Target, a PilT protein-like protein from Mesorhizobium: MSEGPNLLLDTCAMIFVANDSPIDPRASREISEAAYDGRLYLSPMSAWEIGIGVAKGRLNLPLAPLDFVDRFIERMSAKLSAVSPAILIASSNLPGPPHGDPMDRILMASARALDMVLVTRDEPILRYGRNGHLRTLAC

Starting antibody Fv (H: marks heavy-chain and L: light-chain residues, each chain numbered sequentially): VH: QVQLVQSGAEVKKPGASVKVSCKAFGYSFTLDYIHWVRQAPGQGLEWVGWIEPYTGDTNYAQKFQGRVTMTRDTSISTAYMELSRLRSDDTAVYYCARFNLQINAFDIWGQGTMVTVSS VL: DIQMTQSPSSVSASVGDRVTIACRASESINTHLNWYQQRPGKAPQLLIYAASNLFSGVPSRFSGSGSGTDFTLTINSLQPEDFATYYCQQNDDLPFTFGGGTKLEIK

Predicted starting complex, target first:
Amino acid sequence: MSEGPNLLLDTCAMIFVANDSPIDPRASREISEAAYDGRLYLSPMSAWEIGIGVAKGRLNLPLAPLDFVDRFIERMSAKLSAVSPAILIASSNLPGPPHGDPMDRILMASARALDMVLVTRDEPILRYGRNGHLRTLAC
Amino acid sequence: QVQLVQSGAEVKKPGASVKVSCKAFGYSFTLDYIHWVRQAPGQGLEWVGWIEPYTGDTNYAQKFQGRVTMTRDTSISTAYMELSRLRSDDTAVYYCARFNLQINAFDIWGQGTMVTVSS
Amino acid sequence: DIQMTQSPSSVSASVGDRVTIACRASESINTHLNWYQQRPGKAPQLLIYAASNLFSGVPSRFSGSGSGTDFTLTINSLQPEDFATYYCQQNDDLPFTFGGGTKLEIK
């Protein structure tokens, strides 16, 4: 039985967890608990970000992009969040509105629509979370 | 049945503090923000602030900064609002309300707690 | 802060009438506007969210419209139980702000 909310990792959080990079201890505990309970989520948009980051030479991984994503999903028992037309359209009309690129807005709209906490280190997203329209967990 | 149940009416002297409780029933307390909204007698609604029950993060209206503290105890699904250095113009009904992020609205309200500040 | 102006401040109407209540925001809030009903001595209750969406369990005689800065709540075929005060509320930016209310009195 789930004891807490579902967690949605942004792409950077996913990479930090995959590489065992240092993150905030509270976030580390919450991510581990979510993984154990089957409450840890990724967006398909993170796969796109990883793919383009490698293709552009902006991201270096020890595995091919799809293998990296598949290994993470298996290792963490992660789930893919839905990216529906409704979520994509909602990303264009977020309250505030937030500053950010389309990928950040899609993740924010996903977390809002699917009742998740967005795990991120991105300061613009964390500032947006302080307006009460998005639950965030700083990592 | 989903509901928010608040503590009973309070009568306070100027300068005192009051702590109002808001207990959630019938839903997972950590899923949604709890906001506090007040209404002076015969007046409209005024936003006080919110608490996010999962993280404990808060945000307060500027007018209440330094005088309001919002907390929660997730083990008993209860949010609290404490208002200090009370003045007569703090006399109001104080509501807690769940802000449902999926519809972006206050879909569940507590019954209200009357706080009367008089000398 | 985003200021919300409601008009009229009060209205008297008969059962069966159509009533329209206006709400104006001091700046664009897109469709981030809700309507609440508050009966005397009771907490507010959600009627309309996102300007035009009817909340579950709310009678279809209630409807909302508008975007940007100008919004309306319409009650078709007014019923005795609609005696209440109605508030609009913007949820685009903090602090969340409410209109001053419209008191609906049934003749």

All structures here are modelled, and whether a mutation helps, harms or preserves binding is computed rather than measured.

## Trial 1

Q: What does H:Y33->F in CDR-H1 do to the starting design?

A: It is predicted to stabilize the complex, and the variant becomes the parent for further mutations. The tyrosine's hydrogen bonds to the backbone of target G129 and L134 disappear, but the ring still rests against G132, L134 and R135. Those bonds may not repay the cost of stripping water from the hydroxyl.

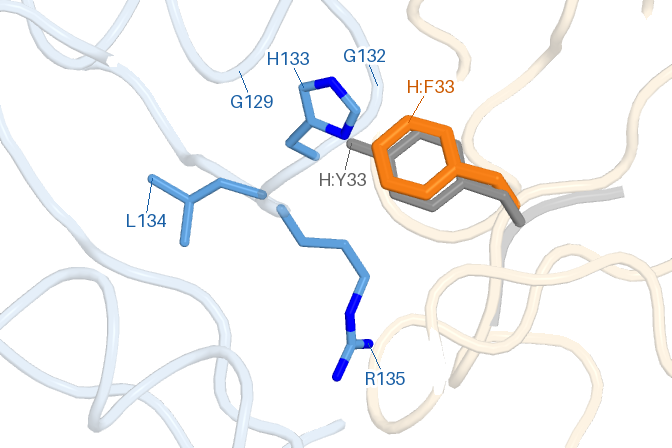
H:Y33->F beside target G132, L134 and R135, with the old side chain gray, the new one orange and target residues blue. Throughout, dashed lines are the polar contacts of just the one model drawn; the discussion ignores those that don't recur across predictions.

## Trial 2

Q: How does H:F33->L/H:E52->R, spanning CDR-H1 and CDR-H2, compare with the parent?

A: The modelled interaction gets much weaker, so the parent stays. Both original residues touch target R135, and the variant cannot be placed reliably. Losing the flat ring could hurt, as could setting a positive charge beside R135, but the effects are not separated.

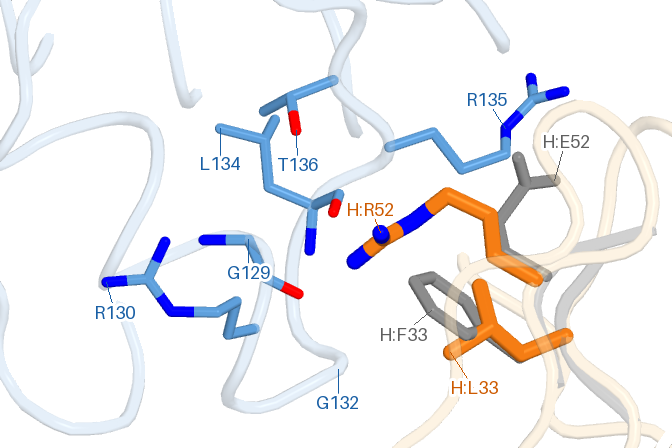
H:F33->L/H:E52->R laid onto the parent's pose near target G132, L134 and R135.

## Trial 3

Q: What follows from H:Y54->F in CDR-H2?

A: Predicted binding strengthens, and the mutation is kept. The ring gives up a hydrogen bond to target E30 while staying against P5, L7, E30 and V117. This largely nonpolar patch probably suits a ring without a hydroxyl. Elsewhere, L:N30 gains a hydrogen bond to target N93.

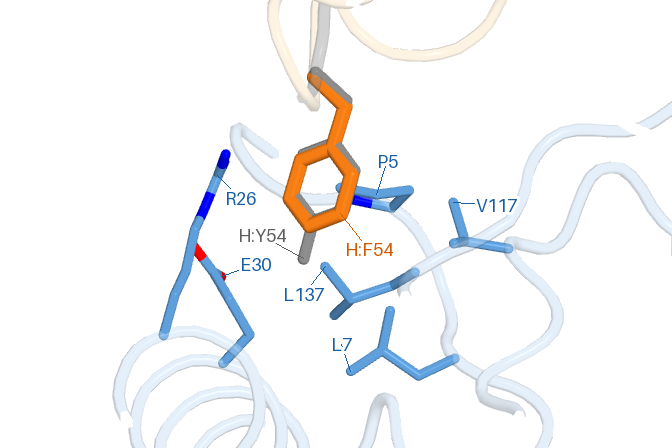
H:Y54->F among target P5, L7, E30 and V117.

## Trial 4

Q: How does L:D92->I in CDR-L3 fare?

A: It is predicted to destabilize the complex and is dropped. Isoleucine keeps the backbone-to-backbone bond with target G96 and adds contacts with P95 and H133, but loses aspartate's packing and side-chain hydrogen bond at G96. A bulky, branched hydrocarbon may fit poorly beside this loop's polar backbone.

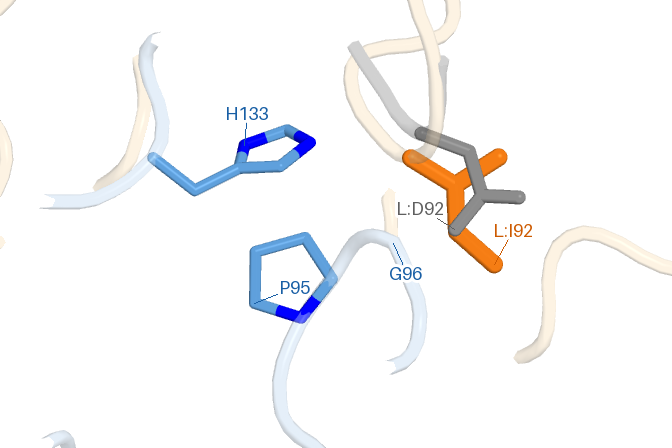
L:D92->I near target P95, G96 and H133.

## Trial 5

Q: What happens with H:L101->W in CDR-H3?

A: The computed complex is far less stable, and leucine stays. Leucine lies against target H133, whereas the tryptophan variant finds no dependable binding position. The large double ring is probably too much for the available space.

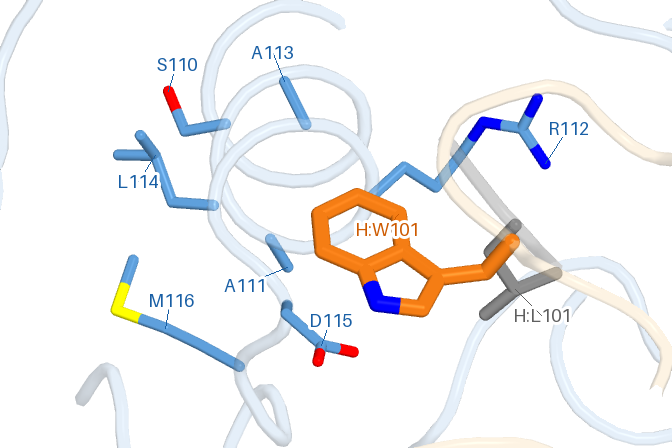
H:L101->W laid onto the parent's pose beside target S110 through M116.

## Trial 6

Q: Does L:F96->L in CDR-L3 alter predicted binding?

A: Hardly at all, and the parent is retained. Leucine loses the ring's steady contact with target H133. Elsewhere, H:W50 gains contact with target N131, while H:F54 loses target L7 and H:T55 loses a backbone bond to target R26. The ring at L:96 appears dispensable.

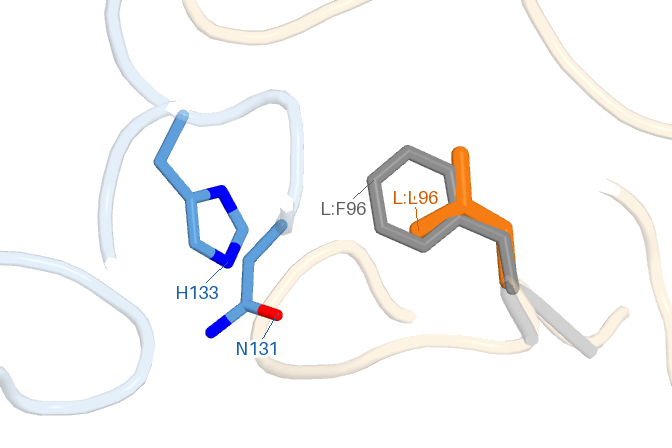
L:F96->L near target N131 and H133.

## Trial 7

Q: What is the effect of L:H32->Y in CDR-L1?

A: The modelled interaction holds about level, so histidine remains. Histidine touches target N93 and P95, while tyrosine touches L94 and P95 and hydrogen-bonds to the N93 backbone. L:N30 loses its own bond to N93, so gains and losses may cancel.

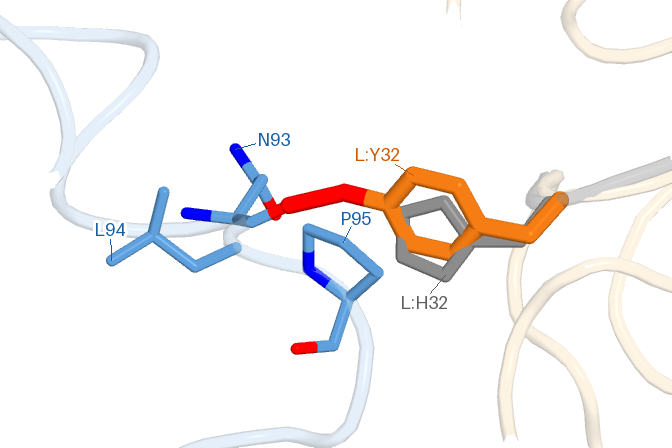
L:H32->Y beside target N93, L94 and P95.

## Trial 8

Q: Where does H:L31->V/H:F54->D, in CDR-H1 and CDR-H2, rank?

A: Far below the parent in predicted stability, and neither mutation is kept. In the parent, the H:L31 backbone bonds to target R135, and H:F54 covers target P5, L7, E30 and V117. The variant has no trustworthy arrangement. Aspartate plausibly sacrifices nonpolar packing and repels E30, although valine may also contribute.

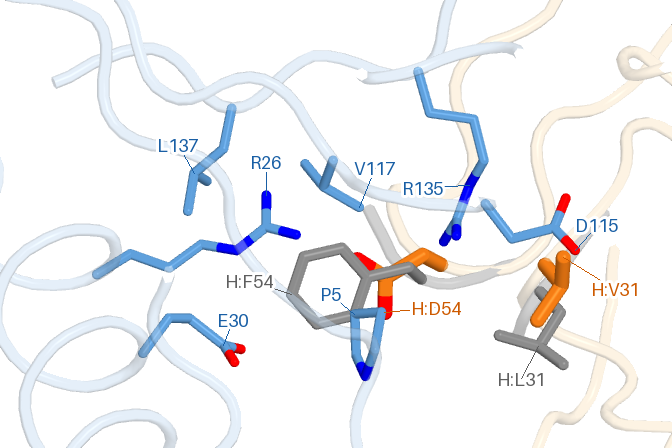
H:L31->V/H:F54->D with target P5, E30, V117 and R135.

## Trial 9

Q: What comes of H:Q102->R/L:D92->G, in CDR-H3 and CDR-L3?

A: Predicted stability is about unchanged, and the parent stands. Arginine trades glutamine's hydrogen bond to the target A113 backbone for a salt bridge with D115, and H:D32 no longer sits close to that like charge. Glycine keeps only the backbone bond to target G96. The mutations may offset each other, or each may matter little.

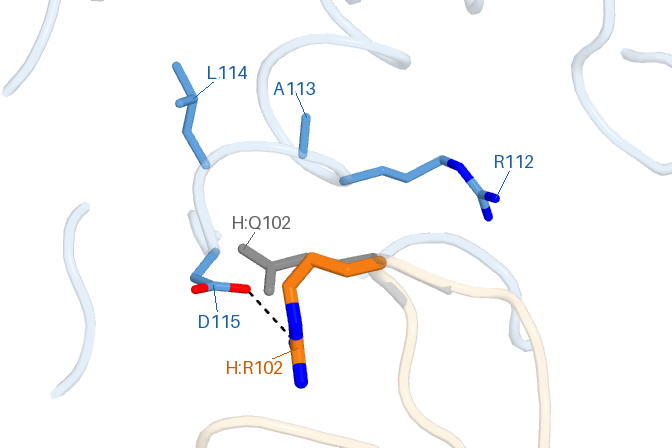
H:Q102->R near target A113 and D115.

## Trial 10

Q: How does the complex respond to H:S28->A in CDR-H1?

A: Its computed stability stays much the same, and the mutation is not adopted. Serine only grazes target S2 and alanine makes no lasting contact, suggesting that this peripheral position contributes little.

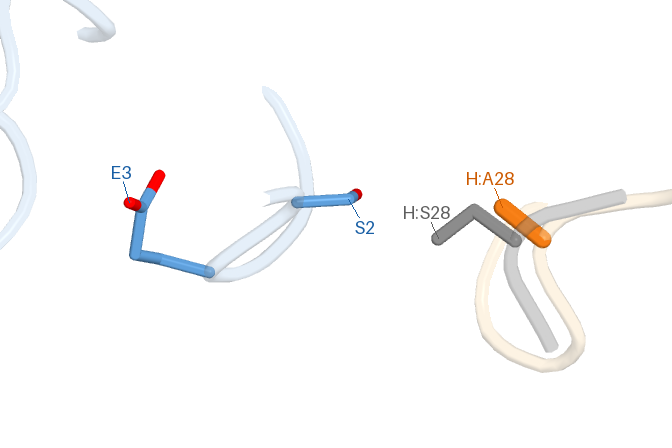
H:S28->A near target S2 and E3.

## Trial 11

Q: What about L:L94->I in CDR-L3?

A: The change is predicted to be roughly neutral, so leucine is retained. Both isomers rest against target N131, which seems indifferent to where the side chain branches.

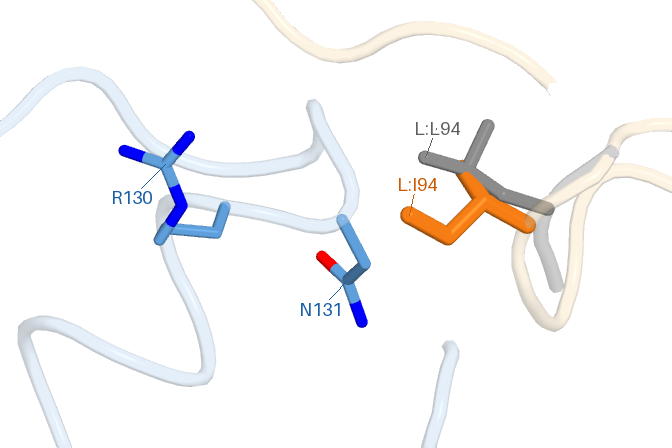
L:L94->I beside target R130 and N131.

## Trial 12

Q: What does H:D32->H in CDR-H1 do?

A: The modelled interaction gets stronger, giving a new parent. Aspartate holds a negative charge near target D115, whereas histidine only brushes D115 and R135. Relief of repulsion is the likely benefit. H:L101 also gains contact with target L134, and H:Q102 with D115.

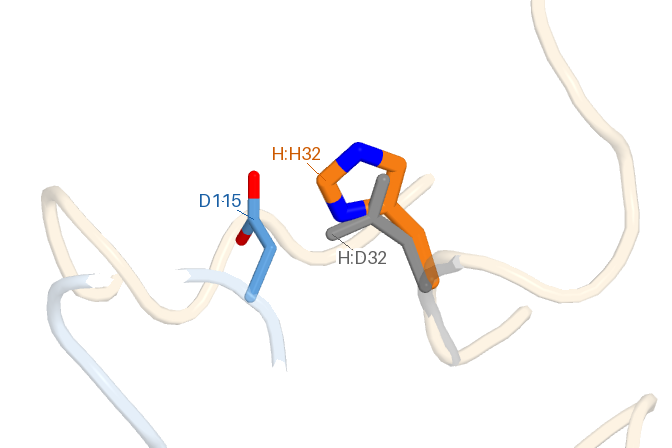
H:D32->H beside target D115.

## Trial 13

Q: How does H:E52->P/H:Q102->V, in CDR-H2 and CDR-H3, perform?

A: It is predicted to destabilize the complex greatly and is discarded. In the parent, H:E52 lies against target R135, and H:Q102 hydrogen-bonds to target A113 and D115. No reliable placement emerges for the variant. Proline might distort its loop, or branched valine might crowd A113, but neither can be singled out.

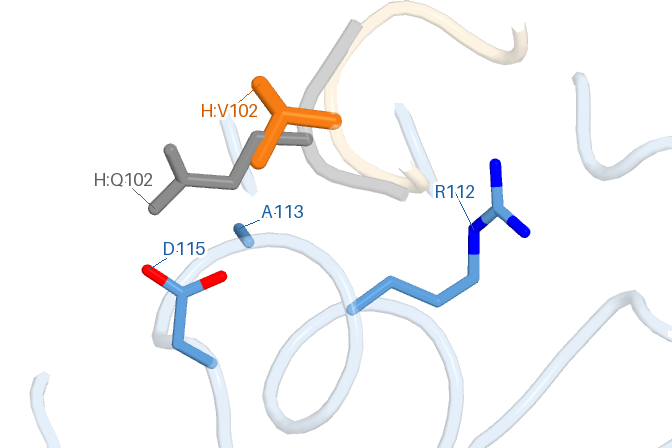
H:Q102->V near target R112, A113 and D115.

## Trial 14

Q: What results from H:Q102->A alone?

A: Predicted binding improves, and alanine carries forward. Glutamine's hydrogen bonds vanish, but alanine still touches target A113 and forms a backbone-to-backbone bond with R112. H:E52 gains a salt bridge to target R135, while L:D92 loses packing against target G96. A small side chain may let the loop settle more comfortably.

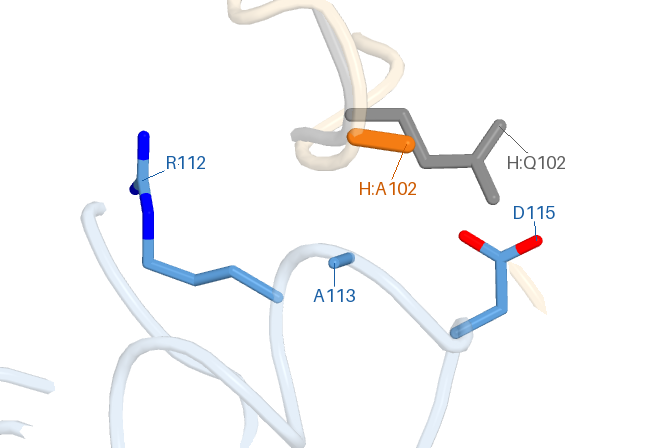
H:Q102->A near target R112, A113 and D115.

## Trial 15

Q: What is the outcome of H:L31->N/L:N91->V, in CDR-H1 and CDR-L3?

A: The pair is predicted to stabilize the complex, and both are kept. H:N31 preserves the backbone bond to target R135 but loses leucine's contact with P5. L:V91, like the asparagine before it, only skims target P95 and H133. These contacts do not explain the gain, and neither mutation can be credited alone.

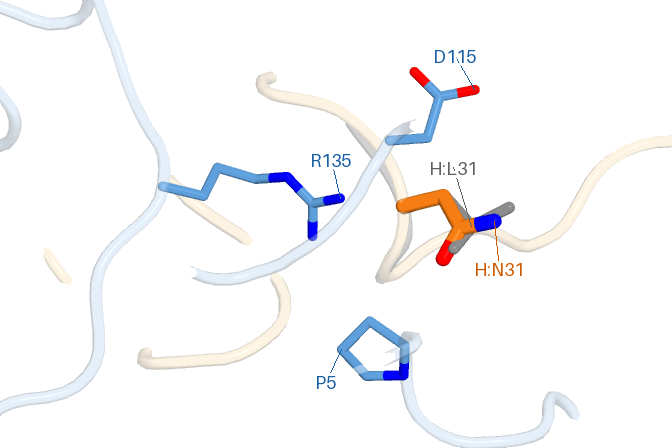
H:L31->N near target P5, D115 and R135.

## What the predictions favor

The best design carries H:L31->N/H:D32->H/H:Y33->F/H:Y54->F/H:Q102->A/L:N91->V, and its modelled interaction is far stronger than that of the starting design.

Its sequence: VH: QVQLVQSGAEVKKPGASVKVSCKAFGYSFTNHFIHWVRQAPGQGLEWVGWIEPFTGDTNYAQKFQGRVTMTRDTSISTAYMELSRLRSDDTAVYYCARFNLAINAFDIWGQGTMVTVSS VL: DIQMTQSPSSVSASVGDRVTIACRASESINTHLNWYQQRPGKAPQLLIYAASNLFSGVPSRFSGSGSGTDFTLTINSLQPEDFATYYCQQVDDLPFTFGGGTKLEIK

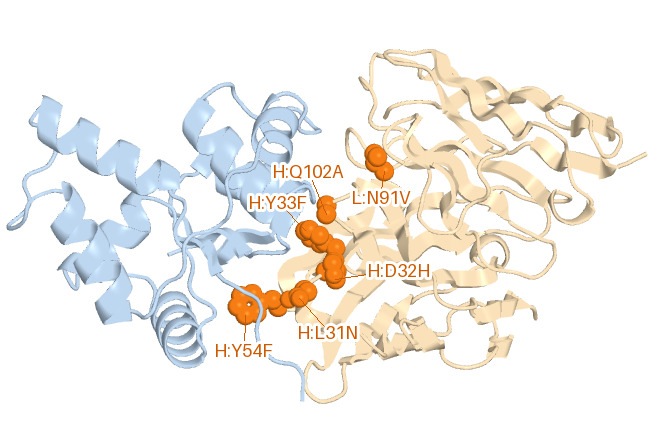
The whole final complex, with the target pale blue, the binder pale orange and side chains that differ from the start as orange spheres.

The predictions favor phenylalanine over tyrosine at H:33, against target G132, L134 and R135, and at H:54, on the patch around target P5, L7 and V117. Target R135 is also held by a glutamate at H:52 and the backbones of H:30 and H:31. Near target R112, A113 and D115, the preferred residues are a moderately sized leucine at H:101, a small alanine at H:102 and histidine rather than an acid at H:32. The light chain meets the target loop from N93 to G96 through a histidine or tyrosine ring at L:32 and hydrogen bonds from aspartate at L:92. Conservative changes appear tolerated at H:28, L:94 and L:96.

The predictions disfavor tryptophan at H:101, isoleucine at L:92 and negative charge beside target D115. Less certainly, since the evidence comes from paired mutations, they also argue against removing the rings at H:33 and H:54 or putting arginine or proline at H:52.